# Mutating a minibinder against a bacterial Pleckstrin homology domain

The target is a bacterial Pleckstrin homology domain-containing protein from Rhodanobacter.

Target sequence: MARVELEADRVSMQLSPLDEVLSLHGSLHIPYRHILAAHADPVPEAWFRGFRVGTNIPGVKVAGSFYNGEGAMFYDFHDPARCLTLELDHEHYRRVVVEVAHDQDAAALATQITARLPPAAG

Starting binder: HLLSPEEIYRKRQELDNLRDQIYATMDELEEMFESGKASKKEIMEKLKELFSLFDKFNKIYDILAAQ

Folding the sequences together gives this model.
């Protein structure tokens, strides 16, 4: 589970200490200019195929990096219905999916992040 | 190979029990990290318990998925 903070120029996702252990990864910091889209759609089970570094306990906990032909993906969640998803460019990960803290709302955060993305300017 | 219906039922019950134990162990670890009172040794021992539960869960899960 991650606490999501919307900073002036980036999104910060602060992982709990347990989740840092289970994912073998620290917190994430992603500039708005690298975010293509943000949403809170339920996480499809099919996304967890490929080479993995971290934890995958089906239906219980997913935490780590997943690598396939589409690129590197980061997942950290227990409840796939409470996740914020960021689709990225110019980052190591093409997709980041984190379950937000209990007092946060993933759909509200996705809306707020979307409002802060740079315009699609030519 | 294939399991009997009774064996499948018992293995599903075992997965449910392991899931509950995993949640309880994760909750204990988060409390240990949050309180700051647990020693590094105590945290490592609890993590070993958690990883043992993960291994047991995934072995049974893989058996049932092959049915």
């Amino acid at each position: 589970m991650a606490r999501v903070e919307l900073e002036a120029d980036r999104v910060s996702m602060q992982l709990s200490p347990l989740d840092e252990v289970l994912s073998l990864h620290g917190s994430l910091h992603i500039p708005y200019r690298h975010i293509l889209a943000a949403h809170a759609d339920p996480v499809p089970e099919a996304w967890f195929r490929g080479f993995r570094v971290g934890t995958n306990i089906p239906g219980v906990k997913v935490a780590g990096s997943f690598y396939n032909g589409e690129g590197a993906m980061f997942y950290d969640f227990h409840d796939p219905a409470r996740c914020l998803t960021l689709e990225l460019d110019h980052e190591h990960y093409r997709r980041v999916v984190v379950e937000v803290a209990h007092d946060q709302d993933a759909a509200a955060l996705a809306t707020q992040i979307t409002a802060r993305l740079p315009p699609a300017a030519g | 190979h294939l399991l009997s219906p009774e064996e499948i039922y018992r293995k599903r019950q075992e997965l449910d029990n392991l899931r509950d134990q995993i949640y309880a162990t994760m909750d204990e670890l988060e409390e240990m990290f949050e309180s700051g009172k647990a020693s590094k040794k105590e945290i490592m021992e609890k993590l070993k318990e958690l990883f043992s539960l993960f291994d047991k869960f995934n072995k049974i899960y893989d058996i049932l998925a092959a049915q």

All structures and binding outcomes here are computed predictions, and none has been measured in the lab.

Design 1. The starting binder is the first reference, the best design so far against which a new one is compared. The mutation L47->V shortens a leucine on its second helix that grazes target L18 and V21. Predicted affinity falls, and the leucine stays. V47 brushes only target V21, and binder M26 loses its contact with target K61. Leucine's extra reach probably helps seat the binder against this nonpolar patch.

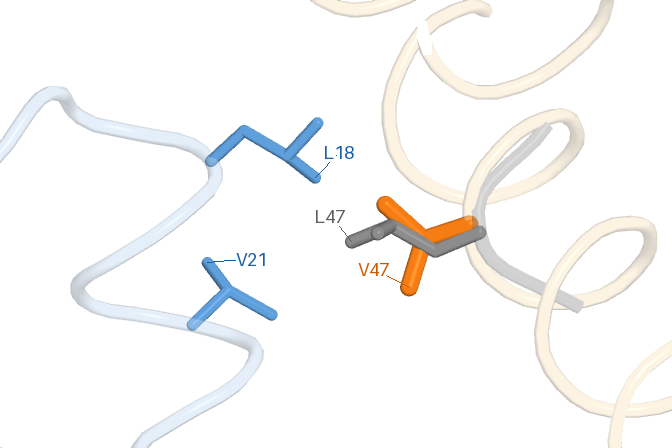
Binder L47->V beside target L18 and V21, with the old side chain gray, the new one orange and target residues blue. Only one of the repeated predictions is pictured each time, with dashes for its possible hydrogen bonds; a bond that most other predictions lack is treated as absent in the text.

Design 2. L47->G removes that same side chain, while F54->L replaces a second-helix ring lying against target L22, T55 and I57. The design is predicted to bind far worse and is dropped. It cannot be placed reliably on the target, so its contacts are unknown. Both mutations remove nonpolar surface, and glycine may also loosen the helix.

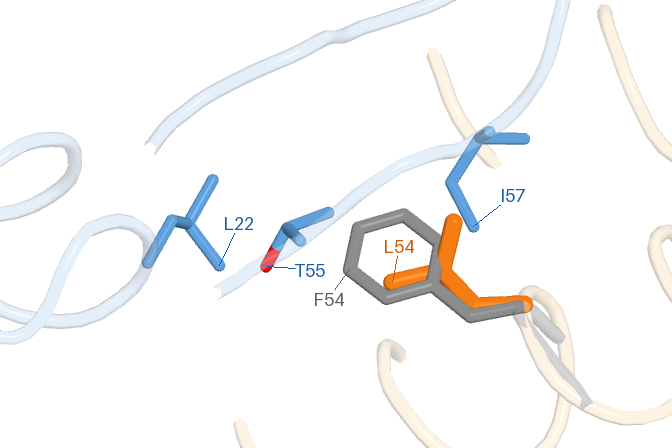
Binder F54->L, overlaid on the reference pose, with target L22, T55 and I57.

Design 3. Y61->W enlarges an aromatic residue near the end of the binder's second helix, where it rests on target P58. Predicted affinity is about the same, so the reference keeps tyrosine. W61 meets the same proline. Aromatic faces often sit well against proline rings, and either side chain seems able to supply one.

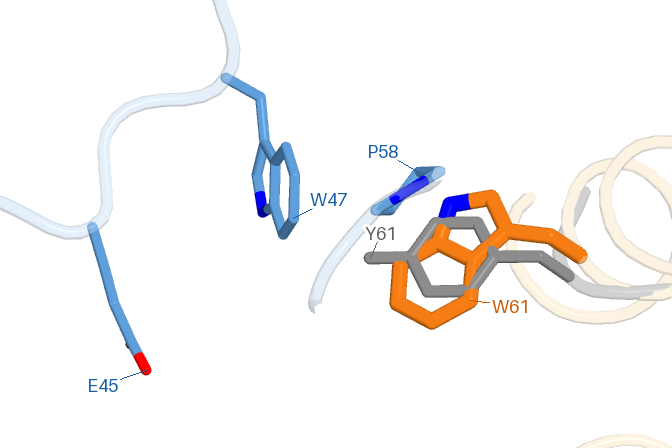
Binder Y61->W with target E45, W47 and P58.

Design 4. On the first helix, Y23->A removes a ring touching target V60 and H78, and E30->I replaces a glutamate that contacts target L18 near the similarly charged D19. Predicted affinity falls sharply, and neither is kept. A23 has no lasting contact, while I30 still meets target L18. Any relief of charge repulsion is apparently outweighed, though either mutation could be the cause.

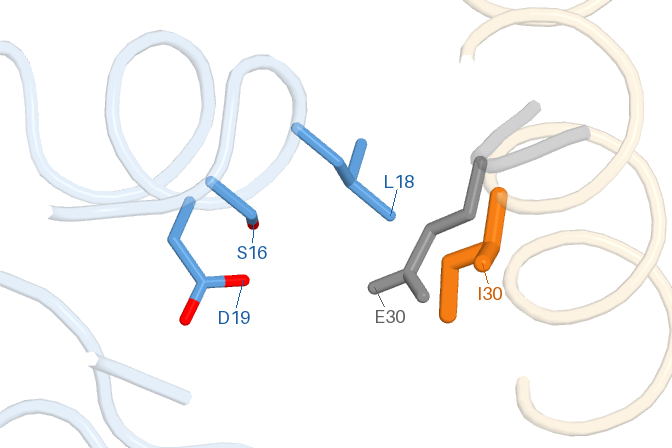
Binder E30->I with target S16, L18 and D19.

Design 5. E28->Q neutralizes a first-helix residue away from the interface, and N58->Q lengthens a second-helix amide that skims target N56, I57 and P58. The pair is predicted to bind worse and is set aside. Q28 stays clear of the target, Q58 keeps the same faint contacts, and binder Y23 gains a hydrogen bond to the backbone of target G59. These contacts do not explain the loss.

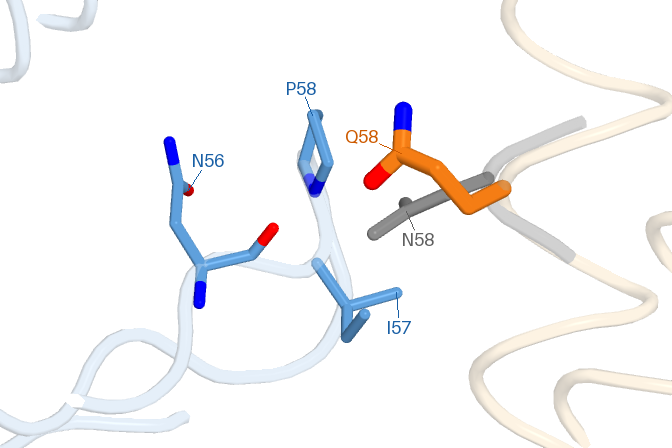
Binder N58->Q with target N56, I57 and P58.

Design 6. Two tyrosines enter the second helix: L50->Y, where leucine lightly touches target L18 and L22, and F57->Y, where phenylalanine presses against target I57 and V60. A large fall in predicted affinity leaves the reference unchanged. No dependable binding arrangement emerges. Added bulk may crowd these nonpolar surfaces, or a hydroxyl may be buried without a partner.

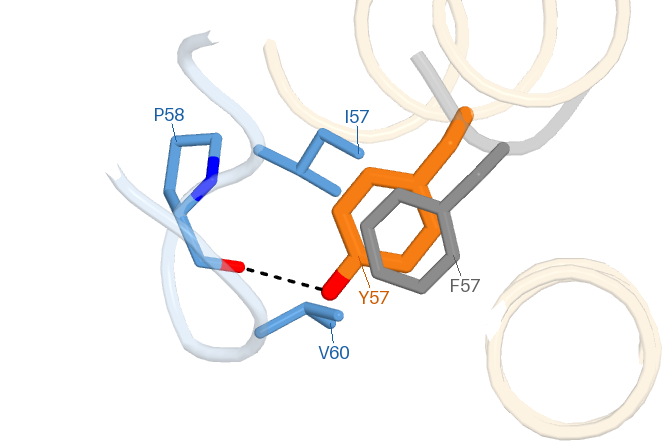
Binder F57->Y with target I57, P58 and V60.

Design 7. R19->Y replaces a first-helix arginine lying against target V60, and Y61->F removes the hydroxyl from the ring on target P58. This design is predicted to bind much worse and is discarded. Both new residues keep their predecessors' partners, so the contacts offer no explanation. A rigid ring may fit poorly at binder position 19, but that mutation is not tested alone.

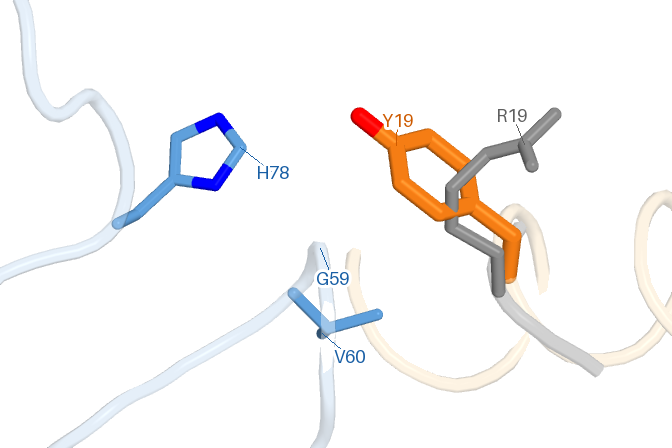
Binder R19->Y with target G59, V60 and H78.

Design 8. L47->Q puts a polar amide where the binder's leucine brushes target L18 and V21. Predicted affinity falls steeply, so leucine remains. The binder's placement becomes uncertain. Together with the valine result, this suggests that the position needs both reach and nonpolar character, however light its contacts look.

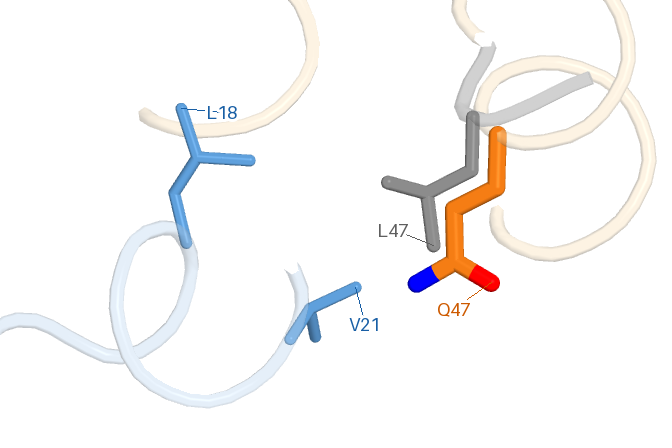
Binder L47->Q with target L18 and V21.

Design 9. On the first helix, I22->W enlarges a residue contacting target V60, and F33->S removes the ring covering target P17 and L18. The result is predicted to bind far worse, and neither mutation survives. There is no trustworthy complex to inspect. Tryptophan could crowd the middle of the interface, while serine could leave a nonpolar patch uncovered.

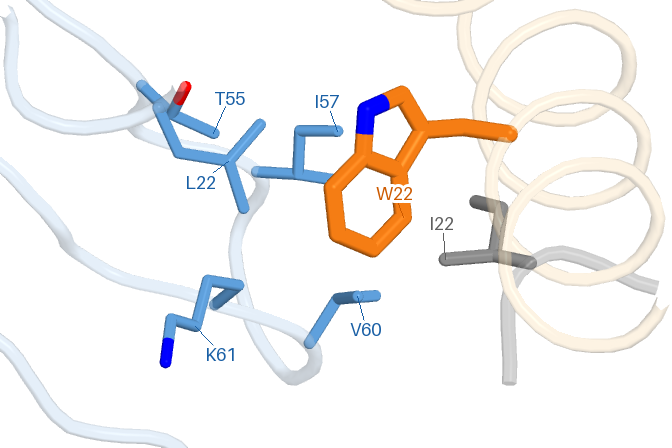
Binder I22->W with target L22, T55, I57, V60 and K61.

Design 10. R19->A trims the arginine on target V60, and Y61->W again replaces the tyrosine on target P58. Predicted affinity rises, and this design becomes the reference. A19 only grazes target V60, while W61 keeps the proline contact. Since tryptophan alone makes little difference in design 3, alanine probably drives the gain, at least alongside W61. Bulk at binder position 19 may cost more than its contact returns.

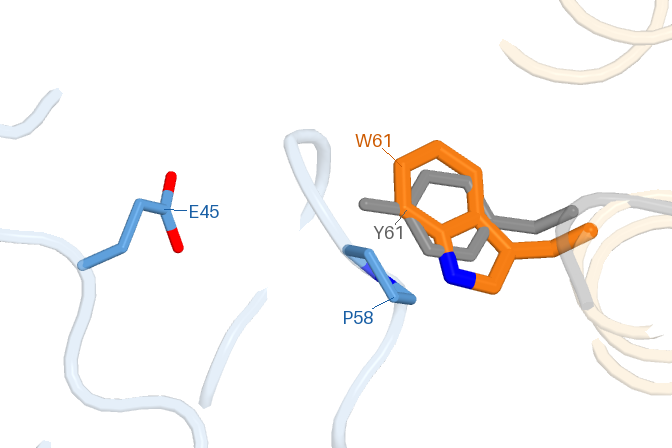
Binder Y61->W with target E45 and P58.

Design 11. E14->R reverses the charge of a first-helix residue that has no persistent contact with the target. Predicted affinity hardly moves, and the mutation is not adopted. R14 also stays off the target, which probably explains the tolerance. Binder N58 gains a hydrogen bond to the backbone of target N56, with no evident benefit.

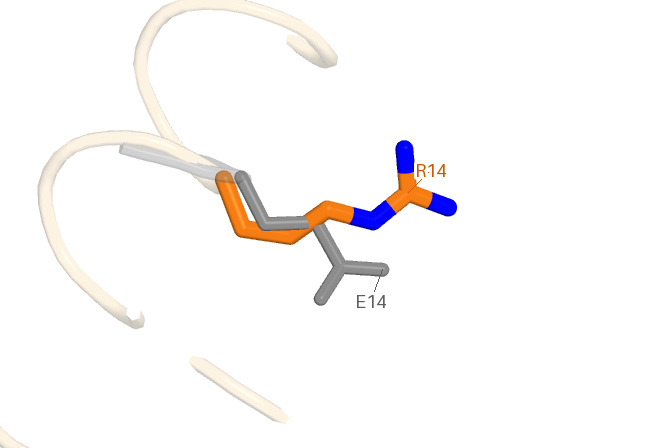
Binder E14->R, with no target residue near enough to be drawn.

Design 12. F54->S exchanges the binder ring spanning target L22, T55 and I57 for a small polar group. The design is predicted to bind worse, so phenylalanine stays. S54 reaches only target I57. Binder I22 now touches that isoleucine too, and binder N58 hydrogen-bonds to the backbone of target N56, but these additions seem unable to replace the ring's broad coverage.

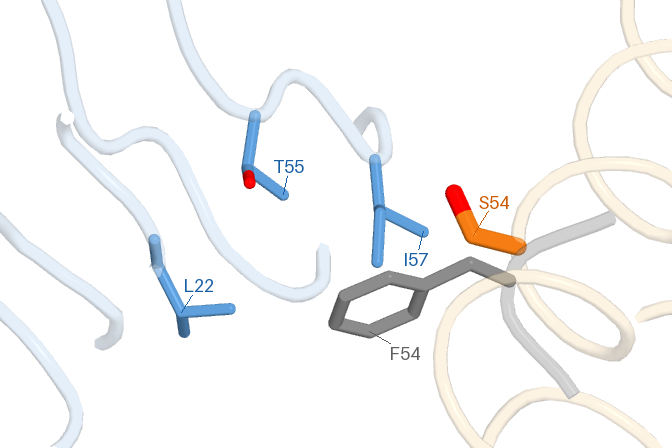
Binder F54->S with target L22, T55 and I57.

Design 13. N58->S shortens the asparagine that skims target N56, I57 and P58. Predicted affinity falls, and the reference holds. Serine retains just a faint contact with target I57, suggesting that it is too short to make use of this stretch of the surface.

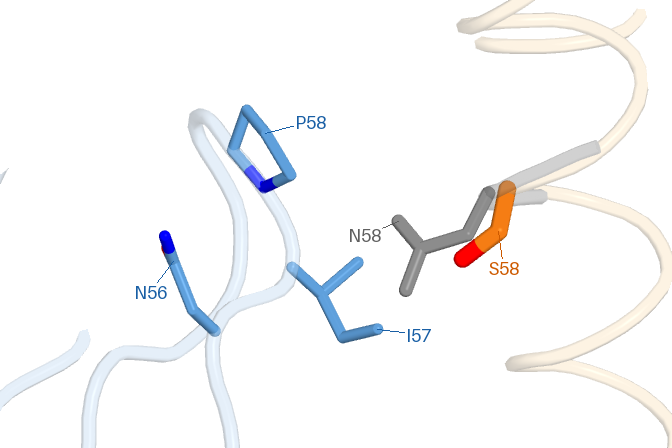
Binder N58->S with target N56, I57 and P58.

Design 14. Y23->T swaps the ring against target V60 and H78 for a small branched side chain. This design is predicted to bind better and takes over as the reference. T23 touches both partners only lightly, so added contact cannot explain the gain. Tyrosine may simply be too bulky to sit comfortably here.

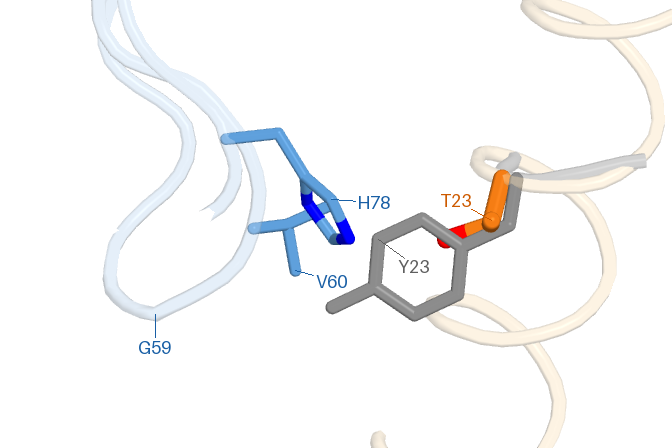
Binder Y23->T with target G59, V60 and H78.

Design 15. M26->I alters a first-helix residue touching target L18 and K61, and F51->M replaces a second-helix ring on target L22. Predicted affinity falls a long way, and both are rejected. I26 keeps both partners, whereas M51 only brushes target L22. The weakened contact is a plausible cause, though branched isoleucine may also fit less well than flexible methionine.

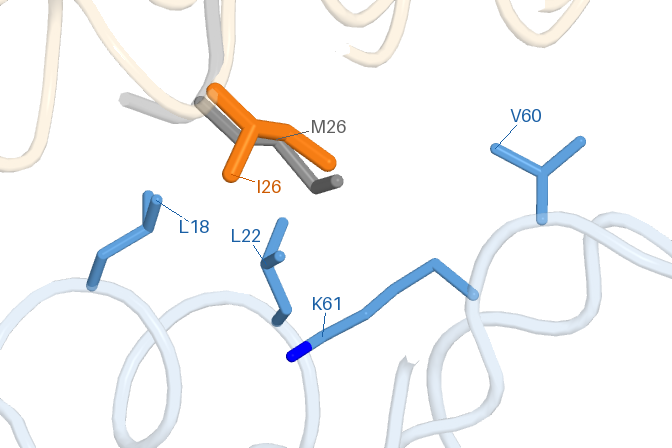
Binder M26->I with target L18, L22, V60 and K61.

Design 16. T23->L replaces the threonine grazing target V60 and H78, L29->A shortens a first-helix leucine on target L18, and N58->M replaces the amide skimming target N56, I57 and P58. Predicted affinity rises, and all three enter the reference. L23 sits firmly against target V60 and H78, A29 still meets target L18, and M58 lies against target I57 and P58. Fuller contact from moderately sized nonpolar side chains likely helps, but no single mutation can take the credit.

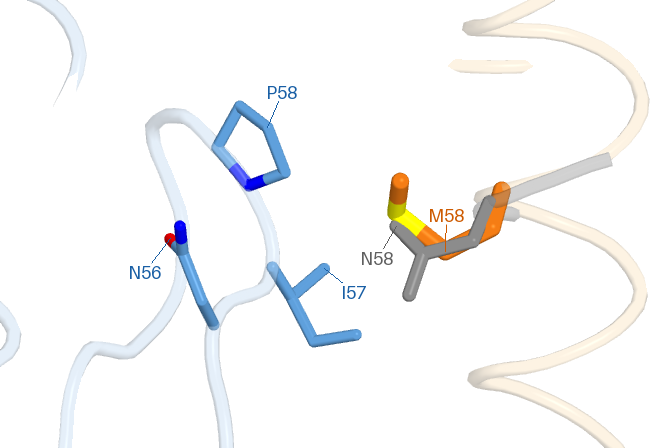
Binder N58->M with target N56, I57 and P58.

Design 17. A19->W and L50->W enlarge residues in light contact with the target, the first at V60 and the second at L18 and L22, while M58->Y replaces the methionine on target I57 and P58. The combination is predicted to bind far worse and is abandoned. Its position on the target is unresolved. Three added aromatic side chains may be more than the interface can hold.

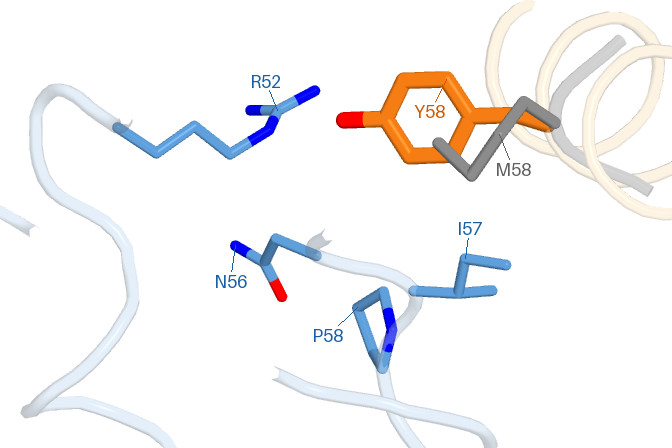
Binder M58->Y with target R52, N56, I57 and P58.

Design 18. I22->V shrinks the residue on target V60, F33->V shrinks the one on target P17 and L18, and M58->R puts a charge where methionine meets target I57 and P58. Predicted affinity falls heavily, and the reference stands. V22 keeps its partner, V33 loses target L18, and R58 trades its nonpolar contacts for a hydrogen bond to the backbone of target N56. The lost packing probably outweighs that bond.

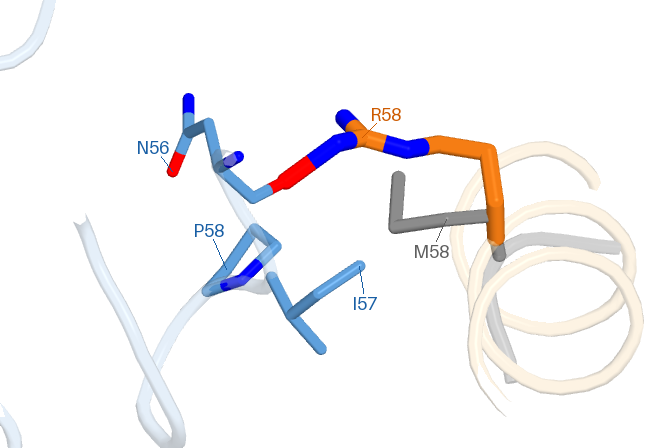
Binder M58->R with target N56, I57 and P58.

Design 19. M26->W enlarges the residue against target L18 and K61. With it, F33->I removes the ring on target P17 and L18, and F57->L the ring on target I57 and V60. The design is predicted to bind much worse and is not kept. The modelled complex is too uncertain to assign contacts. Crowding from tryptophan and gaps left by the rings could both contribute.

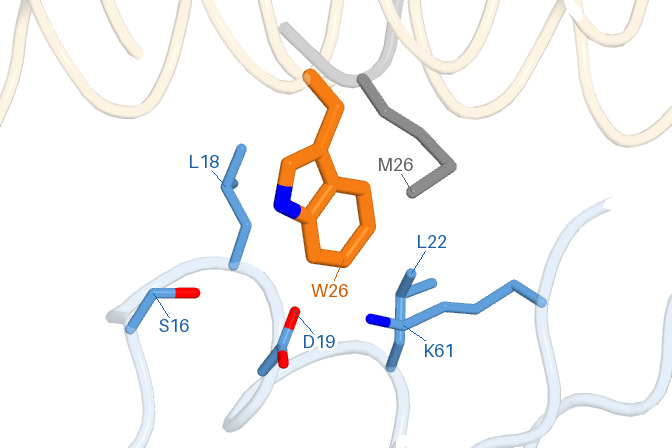
Binder M26->W with target S16, L18, D19, L22 and K61.

The best overall is design 16, which is predicted to bind far better than the starting binder. Relative to the start, it carries R19->A, Y23->L, L29->A, N58->M and Y61->W.

Final binder: HLLSPEEIYRKRQELDNLADQILATMDEAEEMFESGKASKKEIMEKLKELFSLFDKFMKIWDILAAQ

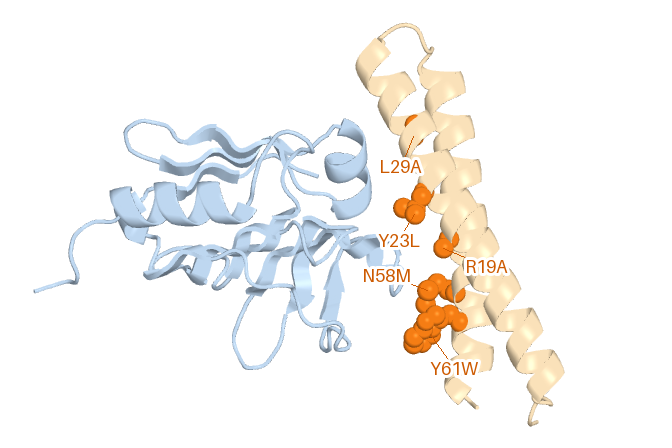
The whole final complex, with the target pale blue, the binder pale orange and side chains that differ from the start as orange spheres.

For this target, the predictions favor a closely fitted nonpolar face covering two patches. On the target's helical patch, binder M26, A29 and F33 surround target L18, while binder F51 and F54 cover target L22. Binder E30 also touches target L18 and hydrogen-bonds to target S16, despite lying near target D19. At binder position 47, leucine is preferred to a shorter or polar residue.

The second patch runs along the target's strands and loop from T55 to K61, and is met chiefly by binder I22, L23, F54, F57, M58 and W61. The predictions favor keeping the ring at binder position 54, with a small residue at 19, a medium one at 23, and tyrosine or tryptophan at 61. Methionine appears to suit 58, although its support, like that for the original residues at 22, 26, 33, 50, 51 and 57, comes from combined mutations.

The predictions disfavor designs that strip several interface rings, add bulky aromatics at binder positions 19, 22, 26 or 50, or give up nonpolar contact for a polar or charged group, even when a new hydrogen bond appears.